# Nanobody variants against an ORF6C domain-containing protein

The target is an ORF6C domain-containing protein from Paenibacillus algorifonticola.

Target sequence: MIAERDKLIAELRARVIIRSPEQKLIQRAGRERVKLLLGGRDSAIYRRFSRKYFSSMWNGYRDKFNVRSFRDTRESDFDNAVLWIGTWQARGPLRISAEQIELELKEHEE

Starting nanobody binder, numbered sequentially: DVQLVESGGGLVQPGGSLRLSCAASESISSWLLAAWYRQGPGEQRELVAVITRSGSSNYADSVKGRFTISRDNAKNMVYLLMSNLRPEDTAVYYCNRVFYGPWGQGTQVTVSS

A model of the two together, with the target as the first chain:
Amino acid sequence: MIAERDKLIAELRARVIIRSPEQKLIQRAGRERVKLLLGGRDSAIYRRFSRKYFSSMWNGYRDKFNVRSFRDTRESDFDNAVLWIGTWQARGPLRISAEQIELELKEHEE
Amino acid sequence: DVQLVESGGGLVQPGGSLRLSCAASESISSWLLAAWYRQGPGEQRELVAVITRSGSSNYADSVKGRFTISRDNAKNMVYLLMSNLRPEDTAVYYCNRVFYGPWGQGTQVTVSS
């Protein structure tokens, strides 16, 4: 009786999706992660690569958490989602391209 | 605005240990993520360790098994215990509330024989 009730409560809680404040936090987390990786919103690298970075990150997010939108993230996944975004890095070819252009821009500052 | 003060850095021999501390000017109990980053000369700032408000943590592969992040919400402190230090760990170390500004001045760690 008690064990079955606890299992049912856990199953119902597993279905609850995050509310608007958590959705906004995840959206902010994504923006800030890409901004950090690309050197800030005013950088030439950000202007050139931000769209591709966002697309890659949110595609990975949706696959990782099996959702069609970050807004549908389950409450039980929220801390893991925030952690995943905070540690996310672009895949090799995209990252290499952005880093190479950044190096070229720095060399022209001489 | 939040002010962050990192401390505990210094010169240490390879294989040695250090404990870094981060004092925040605000309560950290609401921080979703606290993290340590590091930056060597001419390098980009890289994530070293991150801890959630529930205590789950993750580490860069290069430090996994050697570094431990922790947080003490009662003291508004974030810590990084570093053991088995290597020359490549030499950097300025920064704590940060991930997804929010600002950065502190950092604390220098130098690992040299």

Nothing here was measured: every structure and outcome is a computed prediction.

1. Q: Keep, cut or indifferent: binder threonine 52 to isoleucine with arginine 53 to phenylalanine? A: Cut; predicted binding worsens sharply. In CDR2, Thr52 rests on target Leu83 and Arg53 grazes target Phe78. The greasier pair might seem suited to those neighbours, yet the variant has no reliable pose to interpret.

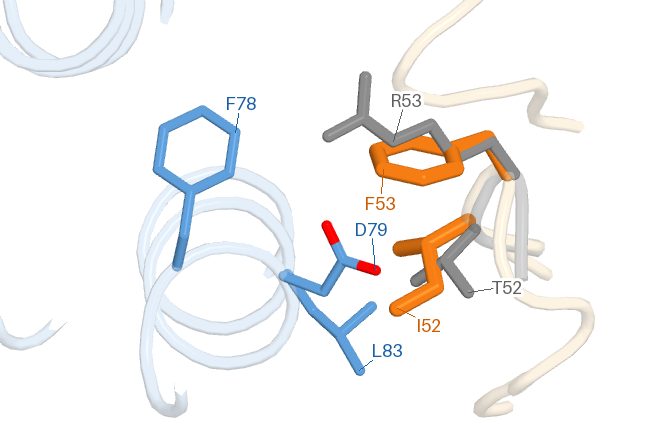
Threonine 52 to isoleucine and arginine 53 to phenylalanine, overlaid on the earlier pose, with old side chains gray, new ones orange and target Phe78, Asp79 and Leu83 blue. Dashes in these pictures mark polar contacts in a single prediction; some don't hold up in repeat predictions, and the text doesn't count them.

2. Q: Does changing binder threonine 52 to serine and serine 57 to threonine give a stronger binder? A: Yes, predicted stronger; this becomes the template, the design that later variants build on. Neither new residue holds a steady contact, but binder Tyr37, Gln44 and Asn58 now reach target Leu36, Glu102 and Thr87 respectively. The benefit may come from this resettling.

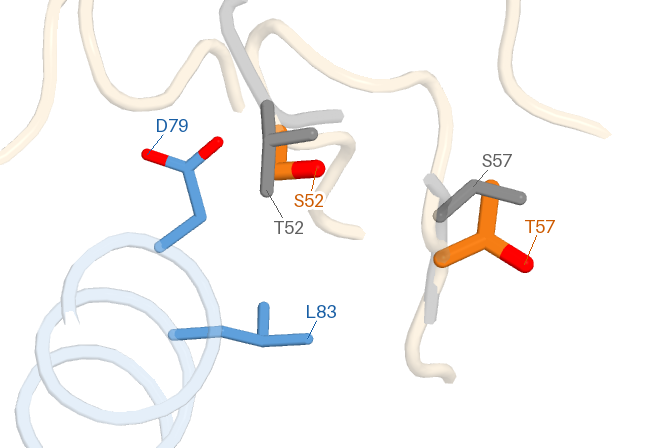
Threonine 52 to serine and serine 57 to threonine, with target Asp79 and Leu83.

3. Q: How do binder leucine 32 to valine and serine 54 to alanine alter recognition? A: Predicted recognition worsens. In CDR1, Leu32 lies against target Phe78 and Val82, whereas the shorter valine meets only target Leu25. Ala54 gives up a light touch on target Asp79, and binder Arg53 loses its salt bridge there. Either substitution could be responsible.

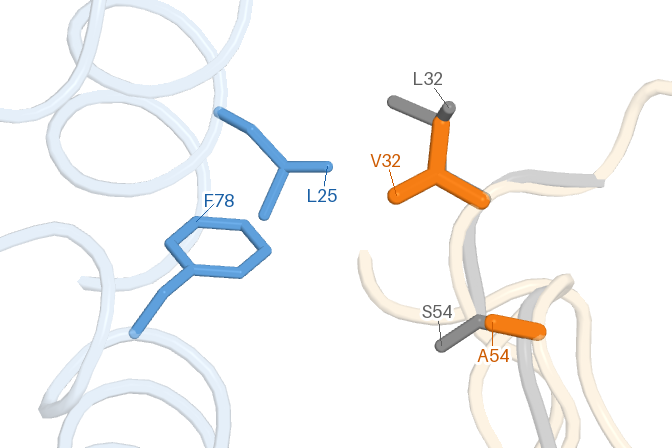
Leucine 32 to valine and serine 54 to alanine, with target Leu25 and Phe78 and the old binder overlaid on the new pose.

4. Q: What is the call on binder serine 54 to leucine? A: Keep; predicted binding improves, making this the template. Serine only brushes target Asp79, while leucine packs against it and adds a backbone hydrogen bond. Binder Ser52 also bonds to that aspartate, and binder Leu32 reaches target Leu25. These gains apparently outweigh losing the binder's Arg53 salt bridge.

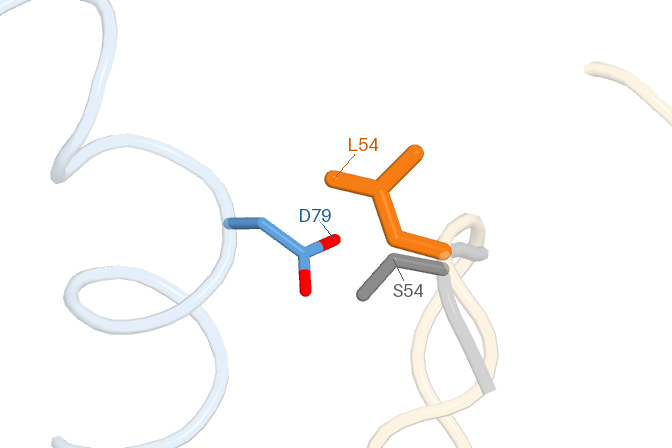
Serine 54 to leucine, with target Asp79.

5. Q: Is the binder stronger with phenylalanine 99 to asparagine? A: No, predicted much weaker. This CDR3 ring lies across target Ala29, Glu32, Val82, Ile85 and Gly86. Asparagine retains only Glu32 and the pose shifts, suggesting that this template depends on the ring's broad nonpolar contact.

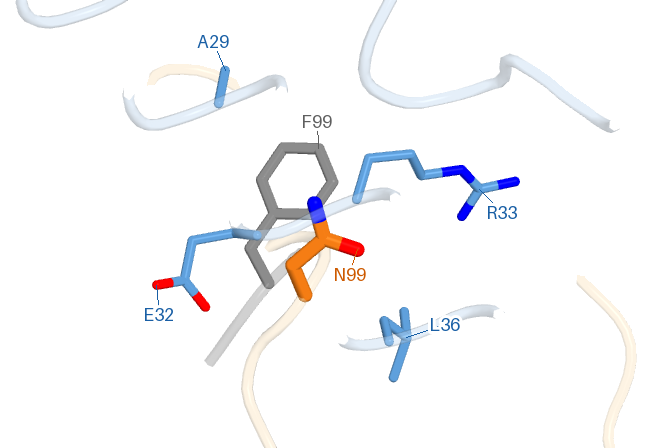
Phenylalanine 99 to asparagine, with target Ala29, Glu32, Arg33 and Leu36 and the old binder overlaid on the new pose.

6. Q: What happens to recognition with binder serine 56 to asparagine, phenylalanine 99 to asparagine and glycine 101 to aspartate? A: It is predicted to worsen greatly. Asn99 again meets only target Glu32, and neither Asn56 nor Asp101 finds a steady partner. The binder shifts, pulling its Leu32 off target Phe78 and Val82. Losing the ring could be explanation enough.

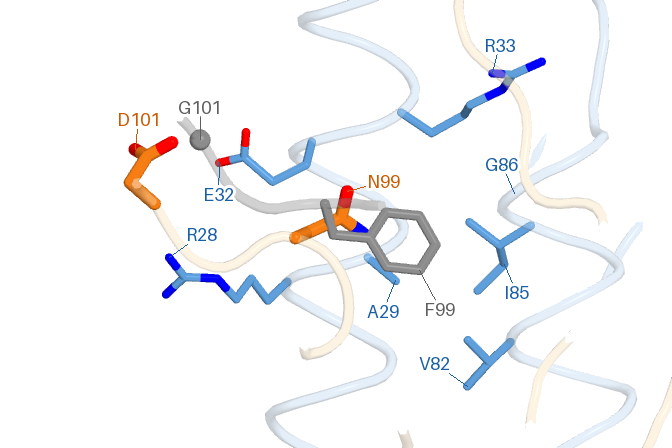
Phenylalanine 99 to asparagine and glycine 101 to aspartate, with target residues including Glu32, Val82 and Ile85.

7. Q: Keep, cut or indifferent: binder serine 56 to asparagine alone? A: Indifferent; predicted binding is about flat, so the template stands. This CDR2 serine skims target Asp79, Asn80 and Leu83. Asparagine forms hydrogen bonds with Asp79 and Asn80, but these may merely replace bonds to water.

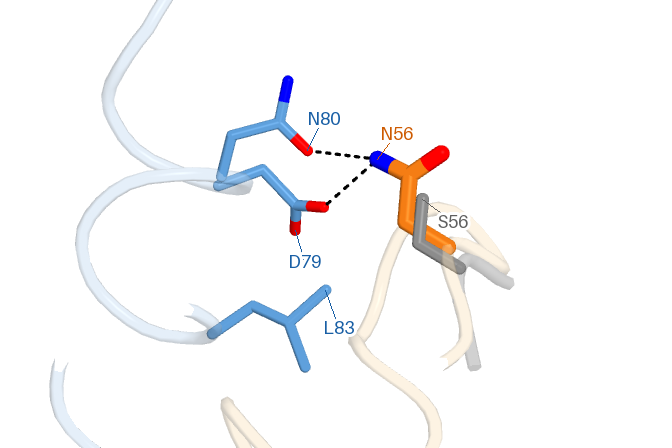
Serine 56 to asparagine, with target Asp79, Asn80 and Leu83.

8. Q: Do binder serine 52 to histidine and phenylalanine 99 to serine strengthen binding? A: No, the variant is predicted far weaker. Histidine trades serine's hydrogen bond with target Asp79 for packing on target Phe78. Ser99 reaches only target Arg28 and Ala29, and the pose moves. Both losses plausibly contribute.

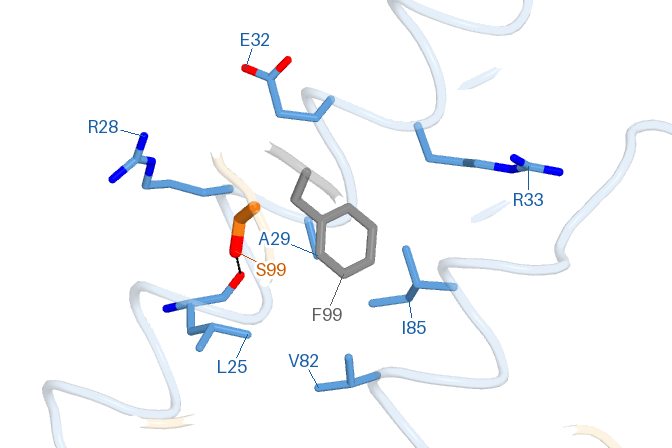
Phenylalanine 99 to serine, with target residues including Arg28, Ala29 and Val82.

9. Q: How does recognition respond to binder serine 56 to asparagine with valine 98 to glycine? A: It worsens markedly in the prediction. Asn56 bonds to target Asp79, position 98 swaps a faint touch on target Gly86 for one on Leu36, and binder Phe99 leaves target Glu32. Since Asn56 alone is neutral, glycine is the likelier cause, perhaps by loosening this version of CDR3.

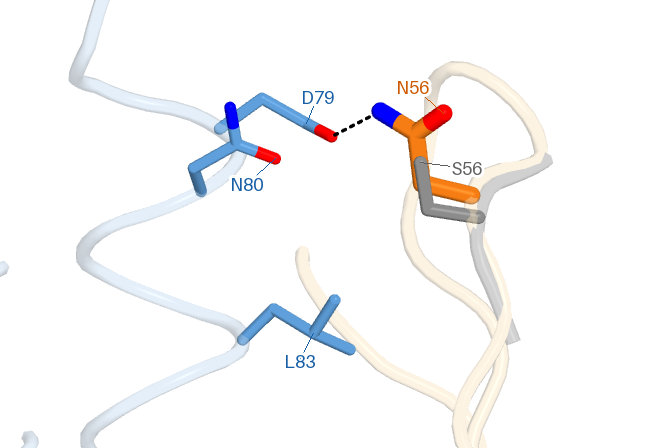
Serine 56 to asparagine, with target Asp79, Asn80 and Leu83.

10. Q: What is the call on binder leucine 33 to tyrosine? A: Cut; predicted binding falls steeply. This CDR1 leucine sits on target Val82 and Leu83. Tyrosine instead meets target Phe78 and hydrogen-bonds to Asp79, while the binder shifts and its Leu32 loses target Phe78 and Val82. The ring is probably too bulky for leucine's place.

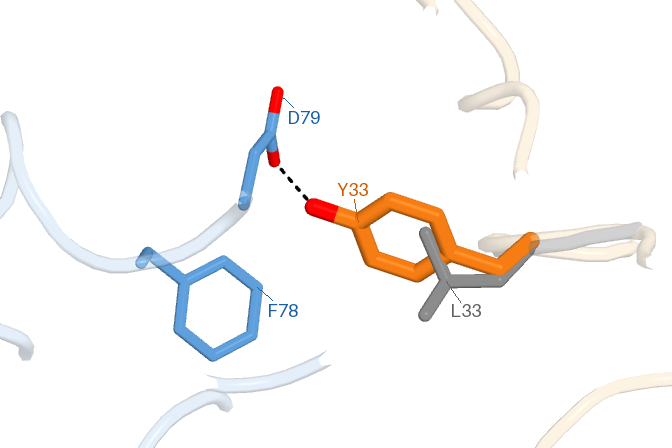
Leucine 33 to tyrosine, with target Phe78 and Asp79 and the old binder overlaid on the new pose.

11. Q: Is the binder stronger with valine 98 to glycine, phenylalanine 99 to asparagine and glycine 101 to aspartate? A: Yes, predicted stronger, and this is the new template. Gly98 barely reaches the target, Asn99 keeps only target Glu32, and Asp101 has no steady partner. However, binder Tyr100 leaves target Arg28, makes a backbone hydrogen bond with Glu32 and settles against Lys35, Leu36, Gly39 and Gly40. Binder Tyr37 bonds to target Arg33, and binder Val50 gains target Thr87. Gly98 and Asn99 each appeared in poorer variants, so the combination seems to matter, perhaps by letting CDR3 rearrange.

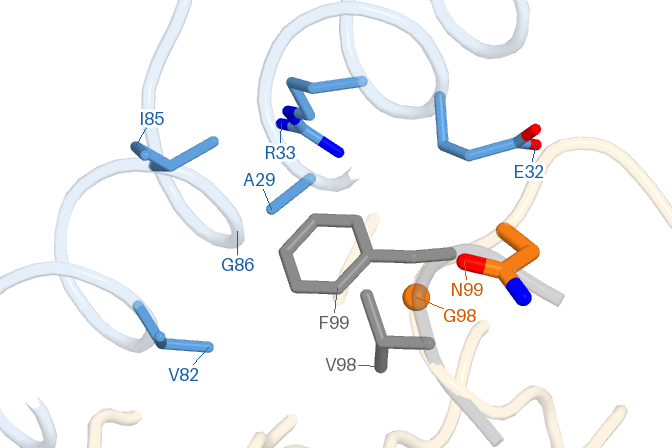
Phenylalanine 99 to asparagine and valine 98 to glycine, with target residues including Glu32, Arg33 and Val82.

12. Q: How does binder serine 56 to alanine affect recognition? A: Predicted recognition is essentially unchanged, and serine stays. Alanine skims target Asp79, Asn80 and Leu83 just as serine does, so the hydroxyl appears dispensable.

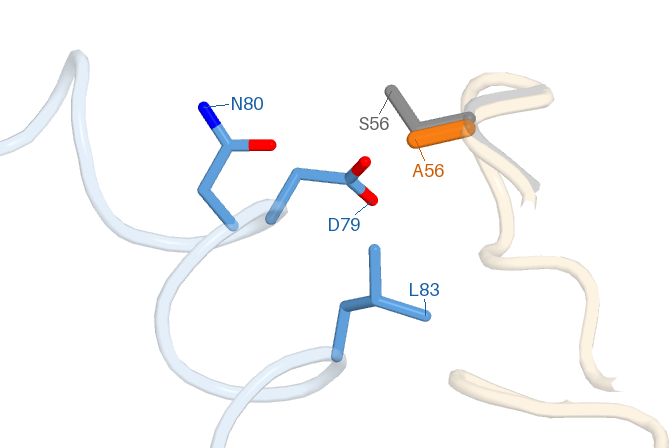
Serine 56 to alanine, with target Asp79, Asn80 and Leu83.

13. Q: Keep, cut or indifferent: binder asparagine 99 back to phenylalanine? A: Indifferent; predicted binding hardly moves, and asparagine stays. The ring keeps target Glu32 and adds Arg28, without recovering its old seat on target Val82 and Ile85. Its value seems to depend on the surrounding loop.

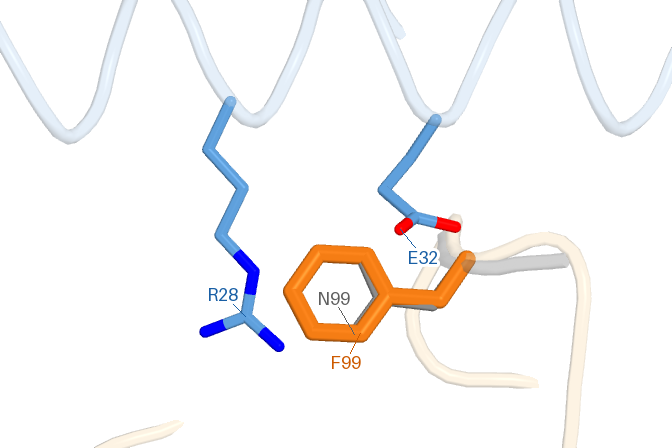
Asparagine 99 to phenylalanine, with target Arg28 and Glu32.

14. Q: Do binder leucine 33 to asparagine, valine 50 to isoleucine and aspartate 101 to proline give a stronger binder? A: No, predicted far weaker, with no dependable pose. In the template, Leu33 and Val50 together cover target Val82, Leu83 and Thr87. Polar asparagine may suit that patch poorly, though added bulk at 50 or a rigid proline could also hurt.

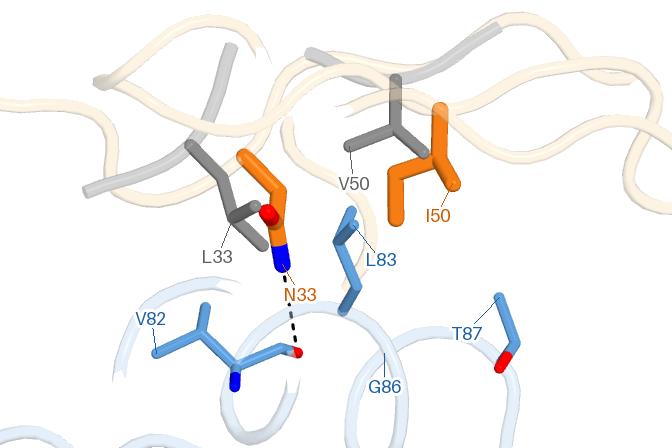
Valine 50 to isoleucine and leucine 33 to asparagine, with target Val82, Leu83, Gly86 and Thr87.

15. Q: How do binder leucine 32 to aspartate, leucine 33 to methionine and serine 56 to tyrosine alter recognition? A: Predicted recognition deteriorates badly, and no trustworthy pose emerges. Leu32 normally nestles among target Leu25, Phe78 and Val82, where burying a charge would be costly. That is a plausible cause, but the methionine and tyrosine are untested alone.

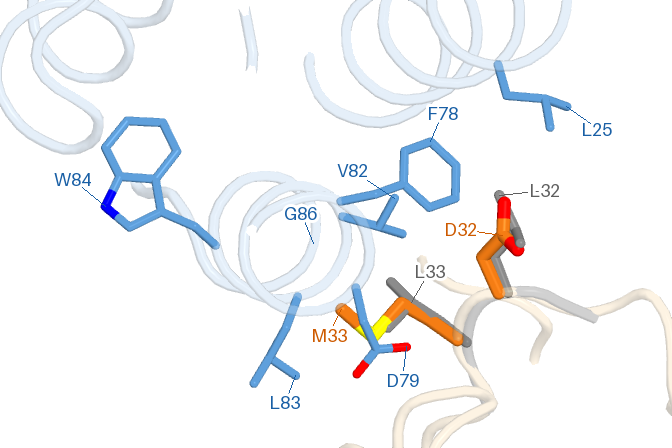
Leucine 32 to aspartate and leucine 33 to methionine, overlaid on the earlier pose, with target residues including Leu25, Phe78 and Val82.

16. Q: What is the call on binder leucine 54 to serine, asparagine 99 to glycine and tyrosine 100 to glutamate? A: Cut; predicted binding drops heavily. Ser54 bonds to target Asp79 without leucine's packing, and Gly99 only grazes target Glu32. Glu100 forms a salt bridge with target Arg28 but abandons tyrosine's site around target Leu36, and the pose shifts. The new charge pair apparently cannot repay the lost packing.

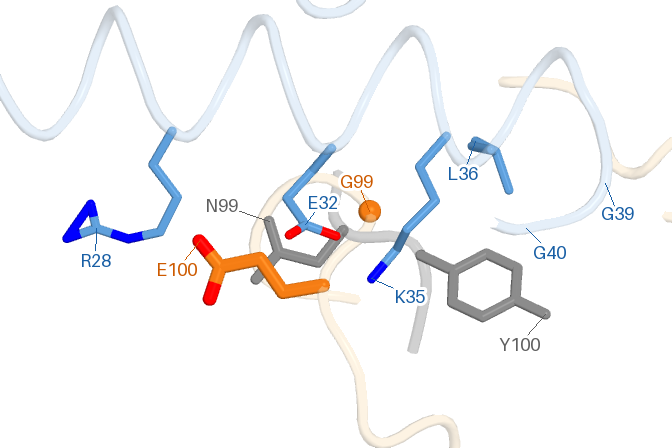
Tyrosine 100 to glutamate and asparagine 99 to glycine, with target residues including Arg28, Glu32 and Leu36.

17. Q: Is the binder stronger with serine 56 to asparagine, asparagine 96 to glycine and tyrosine 100 to phenylalanine? A: No, predicted much weaker. Asn56 bonds to target Asp79, while Gly96 drops a slight contact with target Leu36. Phe100 loses tyrosine's hydrogen bond to the target's Gly39 backbone and moves to Arg28 as the pose shifts. The hydroxyl may anchor the ring, although Gly96 could also unsettle CDR3.

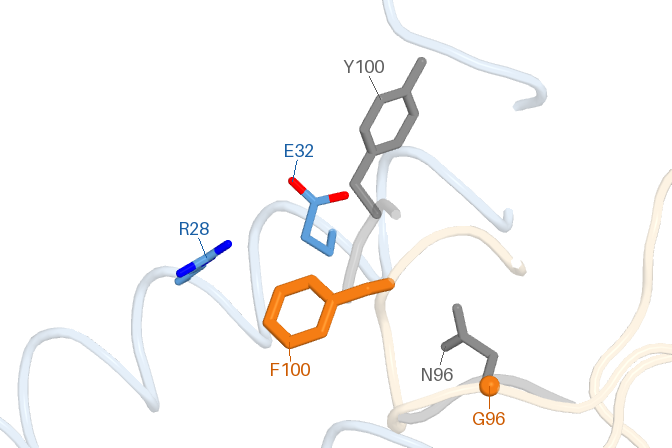
Tyrosine 100 to phenylalanine and asparagine 96 to glycine, with target Arg28 and Glu32 and the old binder overlaid on the new pose.

18. Q: What do binder leucine 54 to phenylalanine and asparagine 96 to alanine do to recognition? A: It is predicted to worsen severely. The binder docks differently, with Phe54 leaving target Asp79 to brush Arg13 and Glu75, and Ala96 losing its light touch on target Leu36. The contacts cannot show which substitution drives the move.

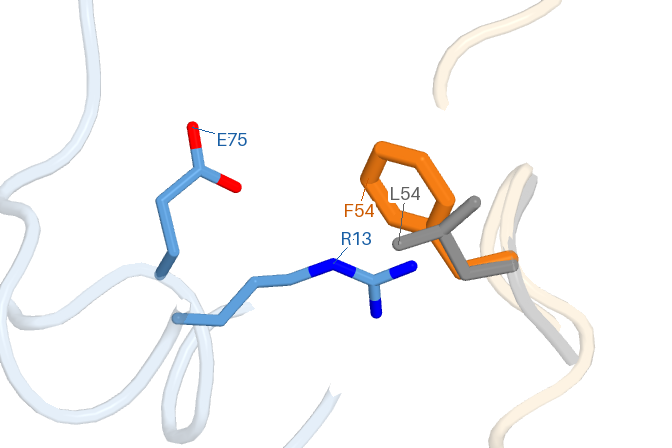
Leucine 54 to phenylalanine, with target Arg13 and Glu75 and the old binder overlaid on the new pose.

The best design overall is variant 11, predicted to bind far better than the start, with a confidently modelled interface. It carries the substitutions to Ser52, Leu54, Thr57, Gly98, Asn99 and Asp101.

Final sequence: DVQLVESGGGLVQPGGSLRLSCAASESISSWLLAAWYRQGPGEQRELVAVISRLGSTNYADSVKGRFTISRDNAKNMVYLLMSNLRPEDTAVYYCNRGNYDPWGQGTQVTVSS

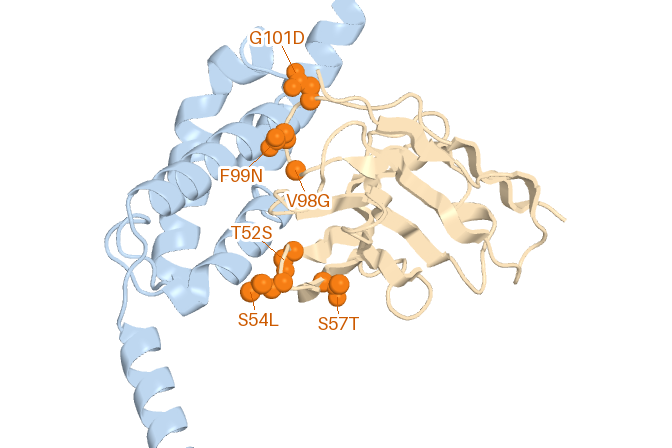
The final complex, with the target pale blue, the binder pale orange and side chains that differ from the start as orange spheres.

The predictions favor leucines at binder positions 32 and 33 and valine at 50, covering the target's largely nonpolar Leu25, Phe78, Val82, Leu83 and Thr87. At target Asp79, they favor a small hydrogen-bonding serine at binder 52 and a packing leucine at 54. Around target Glu32 to Gly40, they favor binder Tyr100 in a loop carrying Gly98, Asn99 and Asp101, supported by framework Tyr37 and Trp103 on target Leu36. Binder position 56 tolerates alanine or asparagine, and 99 needs its ring only in the earlier loop.

The predictions argue against tyrosine at binder 33 and against adopting the CDR3 substitutions piecemeal. More tentatively, since these changes came with others, they discourage small or polar replacements for the CDR1 leucines, bulk at 52, and replacing Asn96 or Tyr100.